# Reading an antibody interface on glutaredoxin

The target is glutaredoxin, from the Terrabacteria group: MKLELFYKESCPYCQKVLRFMEMNKIDDVELKDIVANPEFRDTLVEVGGKGQVPCLFIDSKPMYESMDIIKFLKERLN

The starting design is an antibody Fv with a heavy chain (HC) and a light chain (LC), each numbered sequentially from its first residue: VH: QVQLQESGPGLVAPSQSLSITCTVSGFSWTNYEDNWVRQPPGKGLEWLGMIASGGSTAYNSALKSRLSISKDNSKSQVFLKMNSLHTDDTARYYCARSGVDFIEYWGQGTTLTVSS VL: DIVLTQSPASLSASVGETVTITCRASGNVDIALAWYQQKQGKSPQLLVYYVDLLLDGVPSRFSGSGSGTQYSLKINSLQPEDFGSYYCQHQYSYPLTFGGGTKLEIK

Structures and outcomes alike are computed, not measured: each effect on binding is judged from how a structure prediction model rates the interface.

## The tip of CDR-H3 and the light-chain face

Trial 1: What do proline in place of HC Gly99, in CDR-H3, and phenylalanine in place of LC Tyr49, in the framework, do together?

Result: The pair is predicted to be damaging, so the starting design remains the template. LC Tyr49 lies against target Met23 and hydrogen-bonds to target Asn24. Phe49 keeps the first contact but, having no hydroxyl, loses the second, which probably contributes. HC Gly99 only grazes target Arg19, and proline does no more. Nearby, HC Glu104 loses its contact with Met23 and LC Tyr50 its contact with Met67. The two substitutions are not separated here.

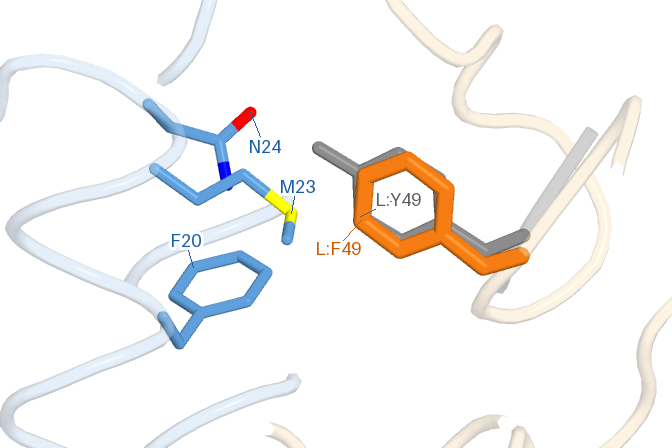
Close-up of phenylalanine in place of LC Tyr49, with the old side chain in gray, the new one in orange and target residues Phe20, Met23 and Asn24 in blue. Here and below, any dashes link polar atoms that lie close in one sampled model; only those that persist from model to model count as bonds in the text.

Trial 2: How does the template respond to proline in place of HC Gly99, leucine in place of LC Tyr50 and glutamate in place of LC Asp52, the last two in CDR-L2?

Result: Predicted affinity is lower, and the template is unchanged. LC Tyr50 covers target Phe20, Met67, Ile70 and Lys74. Leu50 keeps only Phe20 and Lys74, adding a hydrogen bond from its backbone to Lys74. Leucine's smaller side chain may explain the lost coverage. Glu52 preserves the salt bridge with Lys74 and also rests against it. HC Trp29 gains contact with target Gln15 and HC Tyr105 a hydrogen bond to Arg19, while HC Glu104 leaves Met23. Proline is present again, so the loss cannot be pinned on one residue.

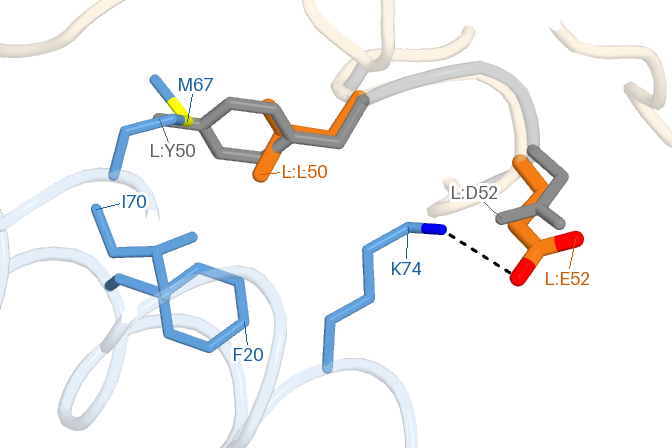
Close-up of leucine in place of LC Tyr50 and glutamate in place of LC Asp52, with target residues Phe20, Met67, Ile70 and Lys74.

## CDR-H1, CDR-H3 and the light-chain loops

Trial 3: What follows from leucine in place of HC Trp29 and tyrosine in place of HC Asn31, both in CDR-H1, with isoleucine in place of HC Val100 in CDR-H3?

Result: The set is predicted to be tolerated, with no clear change, and the template stays as it is. Trp29 touches target Arg19; Leu29 has no lasting contact. Asn31 touches target Pro12 and Gln15 and hydrogen-bonds to the backbone of Pro12, whereas Tyr31 offers only a hydrogen bond from its own backbone to Arg19. Ile100, like valine, sits against Arg19 and Met23. HC Glu104 loses both its salt bridge with Arg19 and its contact with Met23. In return, HC Tyr32 meets Arg19, the backbone of HC Gly99 hydrogen-bonds to Arg19, and the backbone of LC Tyr50 does so to Lys74. Gains and losses may simply offset each other.

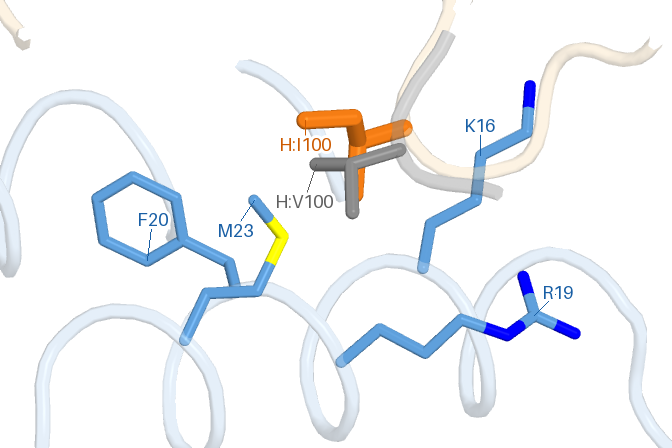
Close-up of isoleucine in place of HC Val100, with target residues Lys16, Arg19, Phe20 and Met23.

Trial 4: Can the template take aspartate in place of HC Asn31, tryptophan in place of LC Ile31 in CDR-L1, and phenylalanine in place of LC Leu53 in CDR-L2?

Result: A large predicted loss follows, and none of the three is kept. The model does not settle on a placement for this variant, so there are no new contacts to read. In the template, Asn31 engages Pro12 and Gln15, LC Ile31 lies against target Met67 and Lys71, and LC Leu53 touches Phe20, Lys74 and Leu77. The two bulkier aromatic side chains may not fit where isoleucine and leucine do, but that is a guess, and the three effects stay entangled.

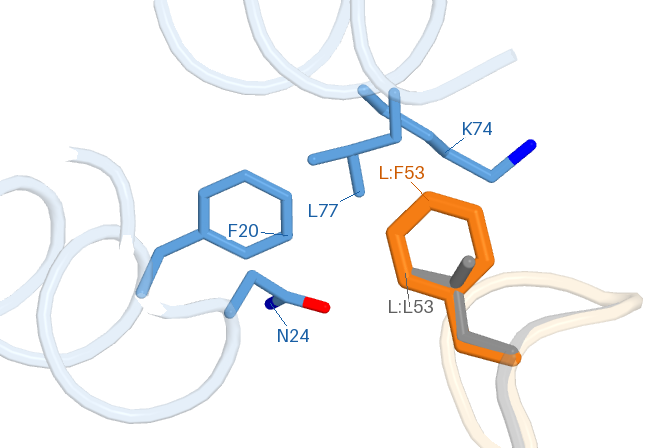
Close-up of phenylalanine in place of LC Leu53, the variant laid onto the earlier design's pose, with target residues Phe20, Asn24, Lys74 and Leu77.

Trial 5: What is the effect of phenylalanine in place of HC Trp29, phenylalanine in place of HC Asp101 and arginine in place of HC Glu104, the latter two in CDR-H3?

Result: The predicted effect is strongly negative, and the template holds. Asp101 forms a salt bridge with target Lys16, and Glu104 forms one with Arg19 while touching Met23. Phenylalanine has no charge to offer Lys16, and arginine would bring positive charge towards Arg19, a plausible cause of the collapse. With no trustworthy placement for the variant, this cannot be confirmed, nor can the three be ranked.

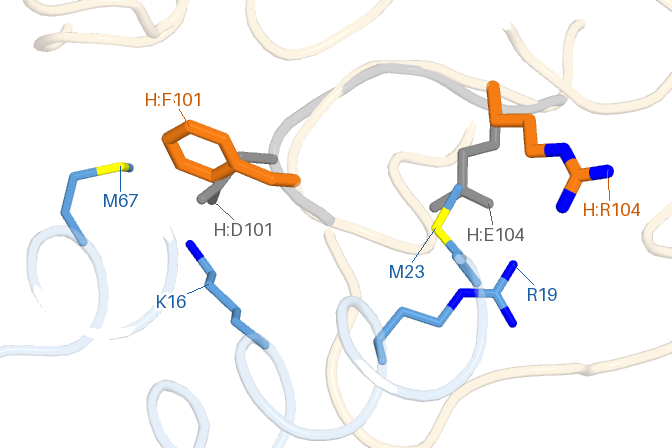
Close-up of phenylalanine in place of HC Asp101 and arginine in place of HC Glu104, the variant laid onto the earlier design's pose, with target residues Lys16, Arg19, Met23 and Met67.

Trial 6: How do arginine in place of HC Val100, glycine in place of HC Asp101 and arginine in place of LC Tyr50 fare?

Result: Predicted affinity is far lower, and the template is again retained. Val100 rests against Arg19 and Met23, Asp101 pairs with Lys16, and LC Tyr50 covers Phe20, Met67, Ile70 and Lys74. The substitutions remove one negative charge and add two positive ones near a target surface that already carries Lys16, Arg19 and Lys74, so repulsion is a likely factor. The model gives no dependable pose to test this, and the shares of the three remain unknown.

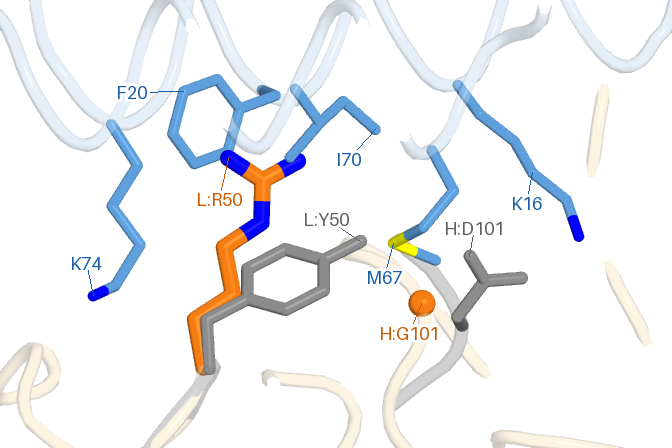
Close-up of arginine in place of LC Tyr50 and glycine in place of HC Asp101, the variant laid onto the earlier design's pose, with target residues Lys16, Phe20, Met67, Ile70 and Lys74.

## CDR-H1 and CDR-H3 around target Arg19

Trial 7: What do tyrosine in place of HC Asn31 and valine in place of HC Gly99 do as a pair?

Result: The pair is predicted to be advantageous, and both substitutions carry forward into a new template. Tyr31 gives up asparagine's hydrogen bond to the backbone of Pro12 but still lies against Pro12 and Gln15. Val99 makes firm contact with Arg19, which glycine only grazed. HC Trp29 now also reaches Gln15, Leu18 and Glu22 on the target, although HC Val100 and Glu104 lose contact with Met23. The larger side chains probably bury more surface; which of them matters more is not resolved.

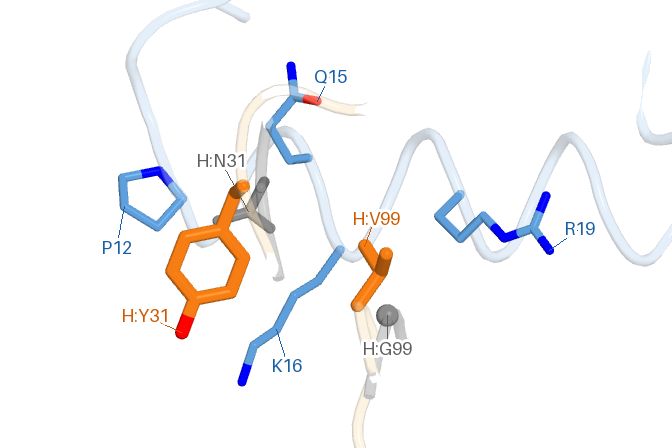
Close-up of tyrosine in place of HC Asn31 and valine in place of HC Gly99, with target residues Pro12, Gln15, Lys16 and Arg19.

Trial 8: What changes with alanine in place of HC Phe102, in CDR-H3, and isoleucine in place of LC Val29, in CDR-L1?

Result: A predicted gain, and both join the template. Phe102 touches Met23, and Ala102 has no lasting contact of its own. Yet HC Val100 now meets Phe20 and Met23, and HC Glu104 returns to Met23. The smaller alanine may leave room for these neighbors. LC residue 29 has no steady target contact before or after, so the contacts say nothing about its share.

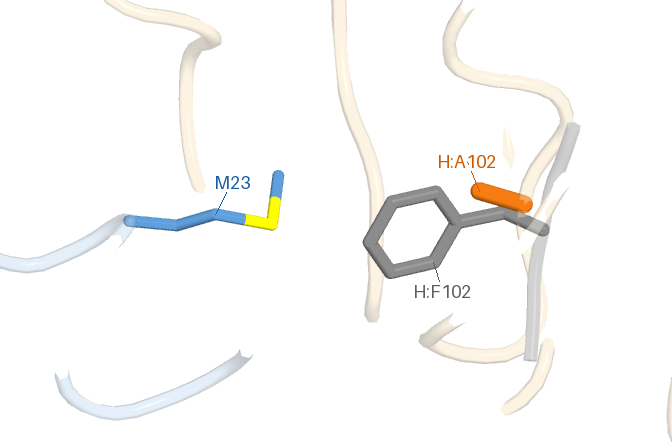
Close-up of alanine in place of HC Phe102, with target residue Met23.

Trial 9: Does the template accept isoleucine in place of HC Glu104 and aspartate in place of HC Tyr105, both in CDR-H3, with isoleucine in place of LC Ala32 in CDR-L1?

Result: Predicted affinity is about the same, and the template does not change. Ile104 still touches Met23 but cannot form glutamate's salt bridge with Arg19. Asp105 lacks tyrosine's hydrogen bond to Arg19. On the other side, LC Ile32 gains contact with Met67, and HC Trp29 trades Gln15 and Leu18 for Met23. New nonpolar contacts may be compensating for lost polar ones.

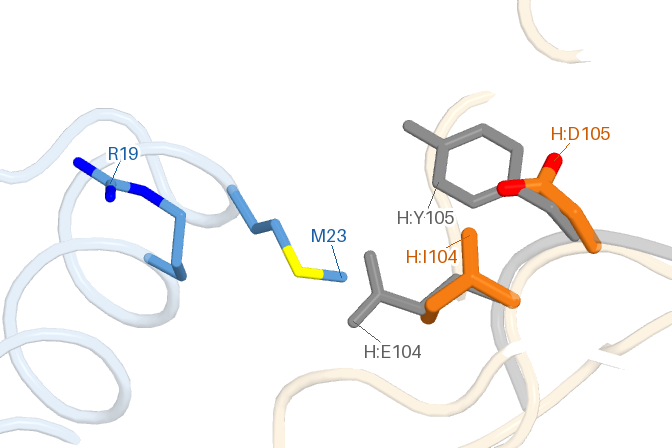
Close-up of isoleucine in place of HC Glu104 and aspartate in place of HC Tyr105, with target residues Arg19 and Met23.

Trial 10: What happens with arginine in place of HC Trp29 and aspartate in place of HC Glu33, both in CDR-H1, plus isoleucine in place of HC Glu104?

Result: The predicted effect is positive, and all three enter the template. Trp29 lies against Gln15, Leu18, Arg19 and Glu22 and hydrogen-bonds to Glu22. Arg29 contacts less, keeping Arg19 despite the like charge, but forms a salt bridge with Glu22. That pairing of opposite charges probably helps. Residue 33 has no steady target contact in either form. Ile104 keeps Met23 and again forgoes the salt bridge with Arg19. The gain belongs to the set, not to any one member.

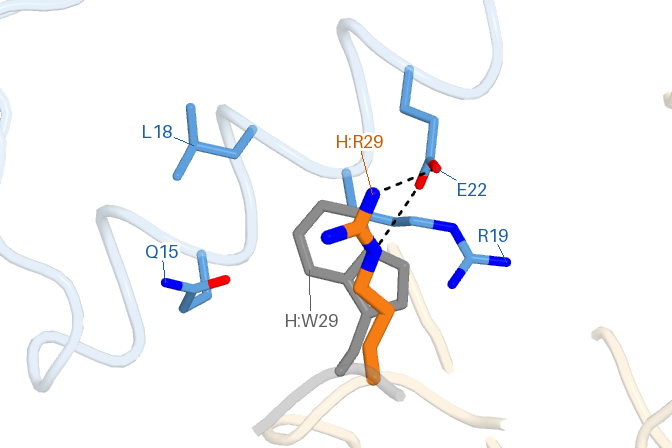
Close-up of arginine in place of HC Trp29, with target residues Gln15, Leu18, Arg19 and Glu22.

## HC Asp101 and the CDR-L2 loop

Trial 11: What is the result of valine in place of HC Asp101, with glutamine in place of both LC Tyr50 and LC Leu53?

Result: This set is predicted to be severely damaging, and the template stands. Asp101 pairs with Lys16, LC Tyr50 covers Phe20, Met67, Ile70 and Lys74, and LC Leu53 touches Phe20, Lys74 and Leu77. Valine removes a charge, while glutamine puts a polar group where nonpolar surface was covered; either could hurt. The model finds no reliable arrangement, so the causes cannot be told apart.

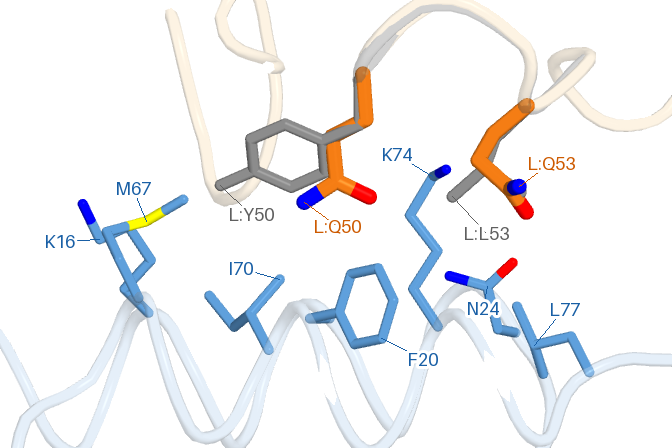
Close-up of glutamine in place of LC Tyr50 and LC Leu53, the variant laid onto the earlier design's pose, with target residues Lys16, Phe20, Asn24, Met67, Ile70, Lys74 and Leu77.

Trial 12: How does CDR-L2 tolerate glutamate in place of LC Asp52 and asparagine in place of LC Asp56?

Result: Predicted affinity is lower, so both are dropped. Glu52 retains the salt bridge with Lys74 and adds side-chain contact with it. Asp56 pairs with target Lys25; neutral Asn56 cannot, and it makes no steady contact. That lost pair may contribute, though the longer side chain at 52 cannot be ruled out.

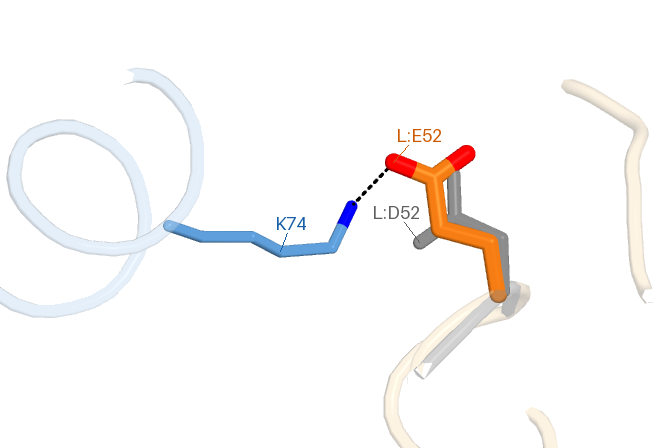
Close-up of glutamate in place of LC Asp52, with target residue Lys74.

## CDR-H1 beside target Pro12 and Gln15

Trial 13: What do threonine in place of HC Tyr31 and tryptophan in place of HC Asp101 do?

Result: There is a large predicted loss, and the template is kept. Tyr31's contacts with Pro12 and Gln15 vanish with threonine. Trp101 gains Arg19 and Met23 but gives up the salt bridge with Lys16. HC Arg29 also loses its salt bridge with Glu22, and HC Val100 its contact with Phe20. The new aromatic contacts apparently do not repay the lost charge pairs, though the substitutions act together.

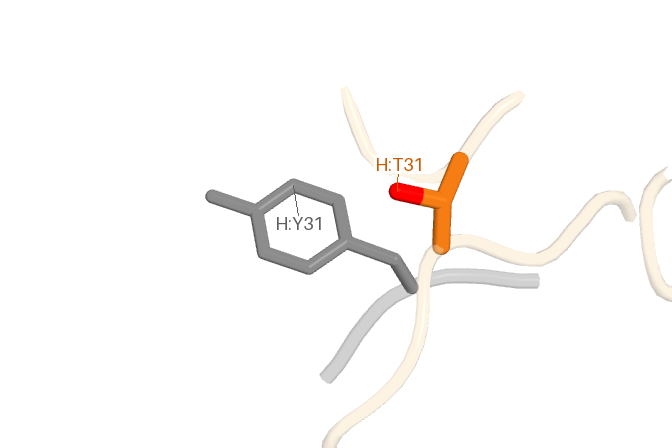
Close-up of threonine in place of HC Tyr31, the old binder laid onto the new pose, with no target residue close enough to be drawn.

Trial 14: What about histidine in place of HC Tyr31 and glutamine in place of LC Tyr49?

Result: The two are predicted to be highly damaging, and neither is adopted. His31 keeps Gln15 but loses Pro12. LC Tyr49 touches Phe20 and Met23 and hydrogen-bonds to Asn24; Gln49 only skims Met23 and Asn24. HC Tyr105 also loses its hydrogen bond to Arg19. Glutamine's lack of an aromatic ring may account for some of the lost coverage, but the trial does not isolate it.

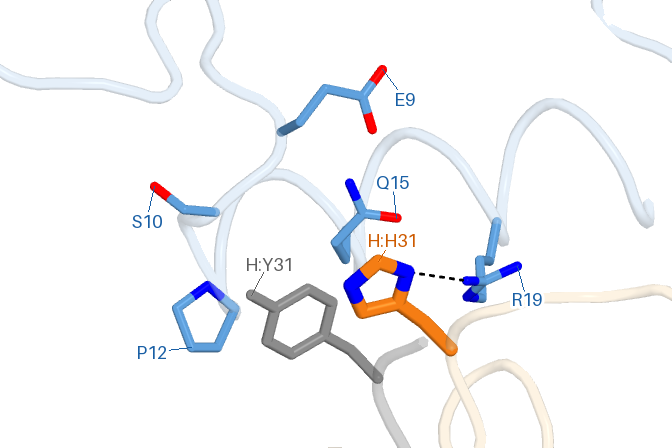
Close-up of histidine in place of HC Tyr31, with target residues Glu9, Ser10, Pro12, Gln15 and Arg19.

## HC Tyr105 and the acidic residues of the light chain

Trial 15: Can threonine stand in for HC Tyr105 while asparagine stands in for LC Asp30, in CDR-L1?

Result: The predicted effect is negative, and the template remains. Thr105 has no steady contact in place of tyrosine's hydrogen bond to Arg19. Asn30 still hydrogen-bonds to Lys71, but aspartate's salt bridge is gone. A neutral partner probably holds a lysine less well, although residue 105 may be equally responsible.

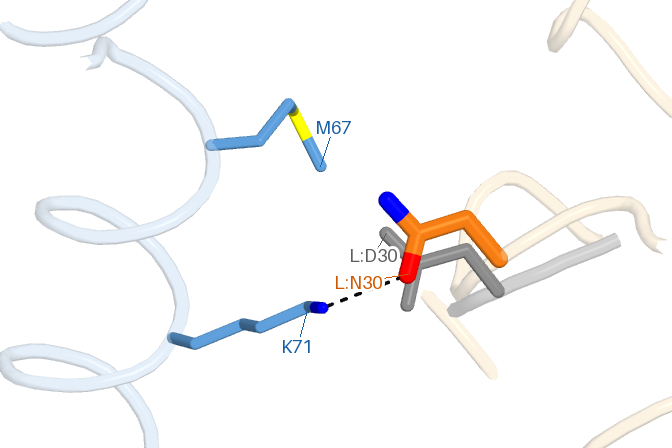
Close-up of asparagine in place of LC Asp30, with target residues Met67 and Lys71.

Trial 16: What comes of glycine in place of HC Tyr105, threonine in place of LC Asp30 and phenylalanine in place of LC Leu55, in CDR-L2?

Result: Predicted affinity drops sharply, and the template is untouched. Gly105 makes no steady contact, and Thr30 barely reaches Met67 and Lys71, with no charge to pair with the lysine. Phe55 does gain Met23, which leucine only brushed. Meanwhile HC Ile104 loses Met23 and LC Asp56 loses its salt bridge with Lys25. The missing charge pairs are a reasonable suspect, but no single substitution can be blamed.

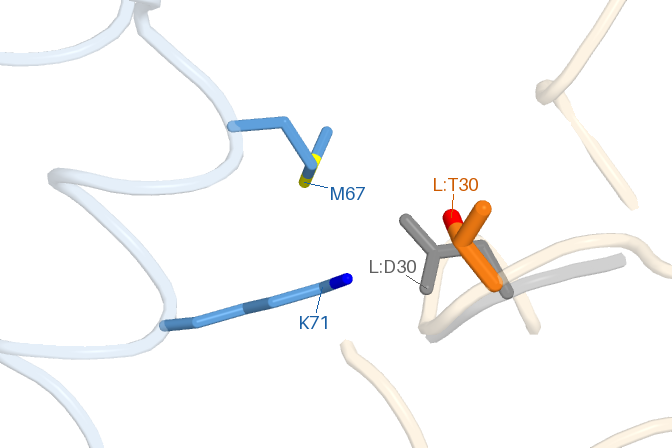
Close-up of threonine in place of LC Asp30, with target residues Met67 and Lys71.

Trial 17: What is the outcome of leucine in place of HC Val99 and glutamine in place of LC Asp56?

Result: Both are predicted to be tolerated, with no clear change, and the template is not replaced. Leu99 rests against Arg19 as valine does. Gln56 only grazes Lys25, so that salt bridge is lost, as is HC Tyr105's hydrogen bond to Arg19. The contacts alone would suggest a loss, and they do not explain why none is predicted.

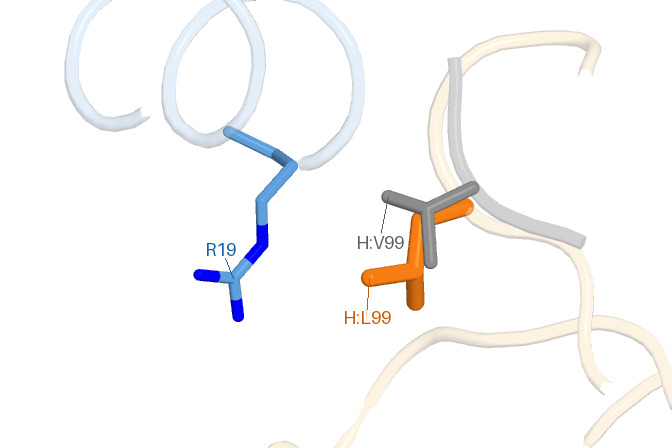
Close-up of leucine in place of HC Val99, with target residue Arg19.

## HC residue 29 and CDR-H2

Trial 18: What do phenylalanine in place of HC Arg29 and phenylalanine in place of HC Ser56, in CDR-H2, bring?

Result: A predicted loss, and the template stays. Phe29 lies against Arg19 and Glu22 but cannot form arginine's salt bridge with Glu22, a likely contributor. Residue 56 has no steady target contact as serine or as phenylalanine, so its part is unclear.

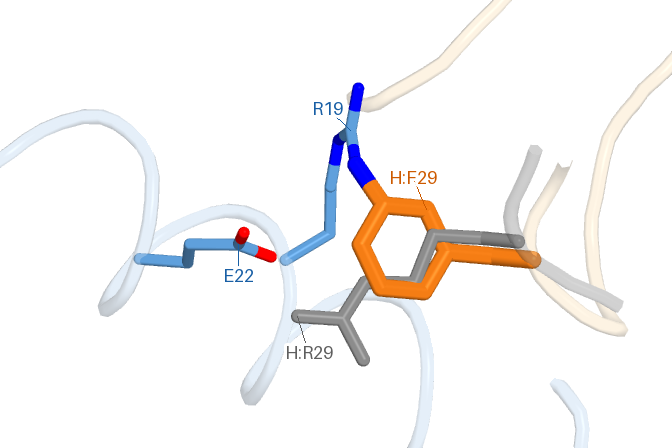
Close-up of phenylalanine in place of HC Arg29, with target residues Arg19 and Glu22.

The best design overall is therefore the template set in Trial 10, predicted to bind far better than the start. It carries HC Arg29, Tyr31, Asp33, Val99, Ala102 and Ile104, and LC Ile29: VH: QVQLQESGPGLVAPSQSLSITCTVSGFSRTYYDDNWVRQPPGKGLEWLGMIASGGSTAYNSALKSRLSISKDNSKSQVFLKMNSLHTDDTARYYCARSVVDAIIYWGQGTTLTVSS VL: DIVLTQSPASLSASVGETVTITCRASGNIDIALAWYQQKQGKSPQLLVYYVDLLLDGVPSRFSGSGSGTQYSLKINSLQPEDFGSYYCQHQYSYPLTFGGGTKLEIK

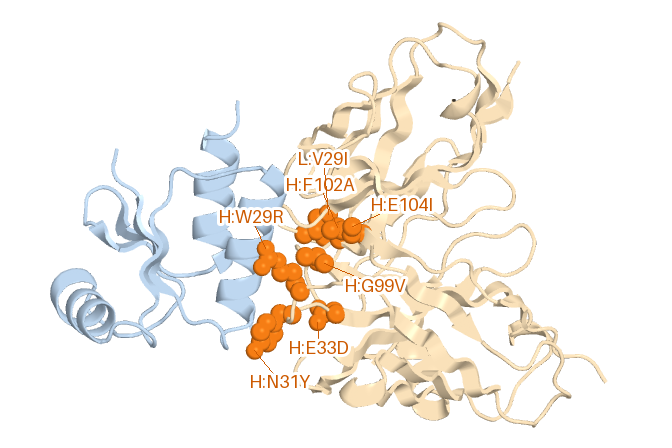
The whole final complex, with the target in pale blue, the binder in pale orange and the side chains that differ from the start as orange spheres.

## What this target wants from a binder

The predictions favor acidic binder residues facing the target's lysines. HC Asp101, opposite Lys16, is the most consistent case: phenylalanine, glycine, valine and tryptophan all appear in strongly damaging trials, though always with other substitutions. LC Asp30 suits Lys71, and its neutral replacements appear only in losing trials, each alongside a change at HC Tyr105. LC Asp52 pairs with Lys74; glutamate keeps that pair, yet both trials containing it lose. LC Asp56 pairs with Lys25 but seems less critical, since glutamine is tolerated in one combination.

The light chain also needs nonpolar and aromatic cover. Tyrosine is favored at LC 49 and 50, against Phe20 and Met23 and, from residue 50, also Met67, Ile70 and Lys74. LC Ile31 and Leu53 complete this surface, and the bulkier or polar replacements tried there fall in strongly damaging sets.

On the heavy chain, Tyr31 suits Pro12 and Gln15, while valine or leucine at 99 suits Arg19. Residue 100 should stay nonpolar, near Phe20 and Met23. Alanine at 102 and isoleucine at 104 both belong to improved designs, and Arg29 offers a partner for Glu22. HC Tyr105 can hydrogen-bond to Arg19, but the evidence is mixed, as aspartate there is tolerated in one set.

What to avoid, on these predictions, is positive charge facing the lysines and Arg19 without an acidic partner nearby, neutral replacements for HC Asp101, and polar side chains where LC Tyr50 and Leu53 sit. Most substitutions were tried in combination, so these remain leanings rather than proofs.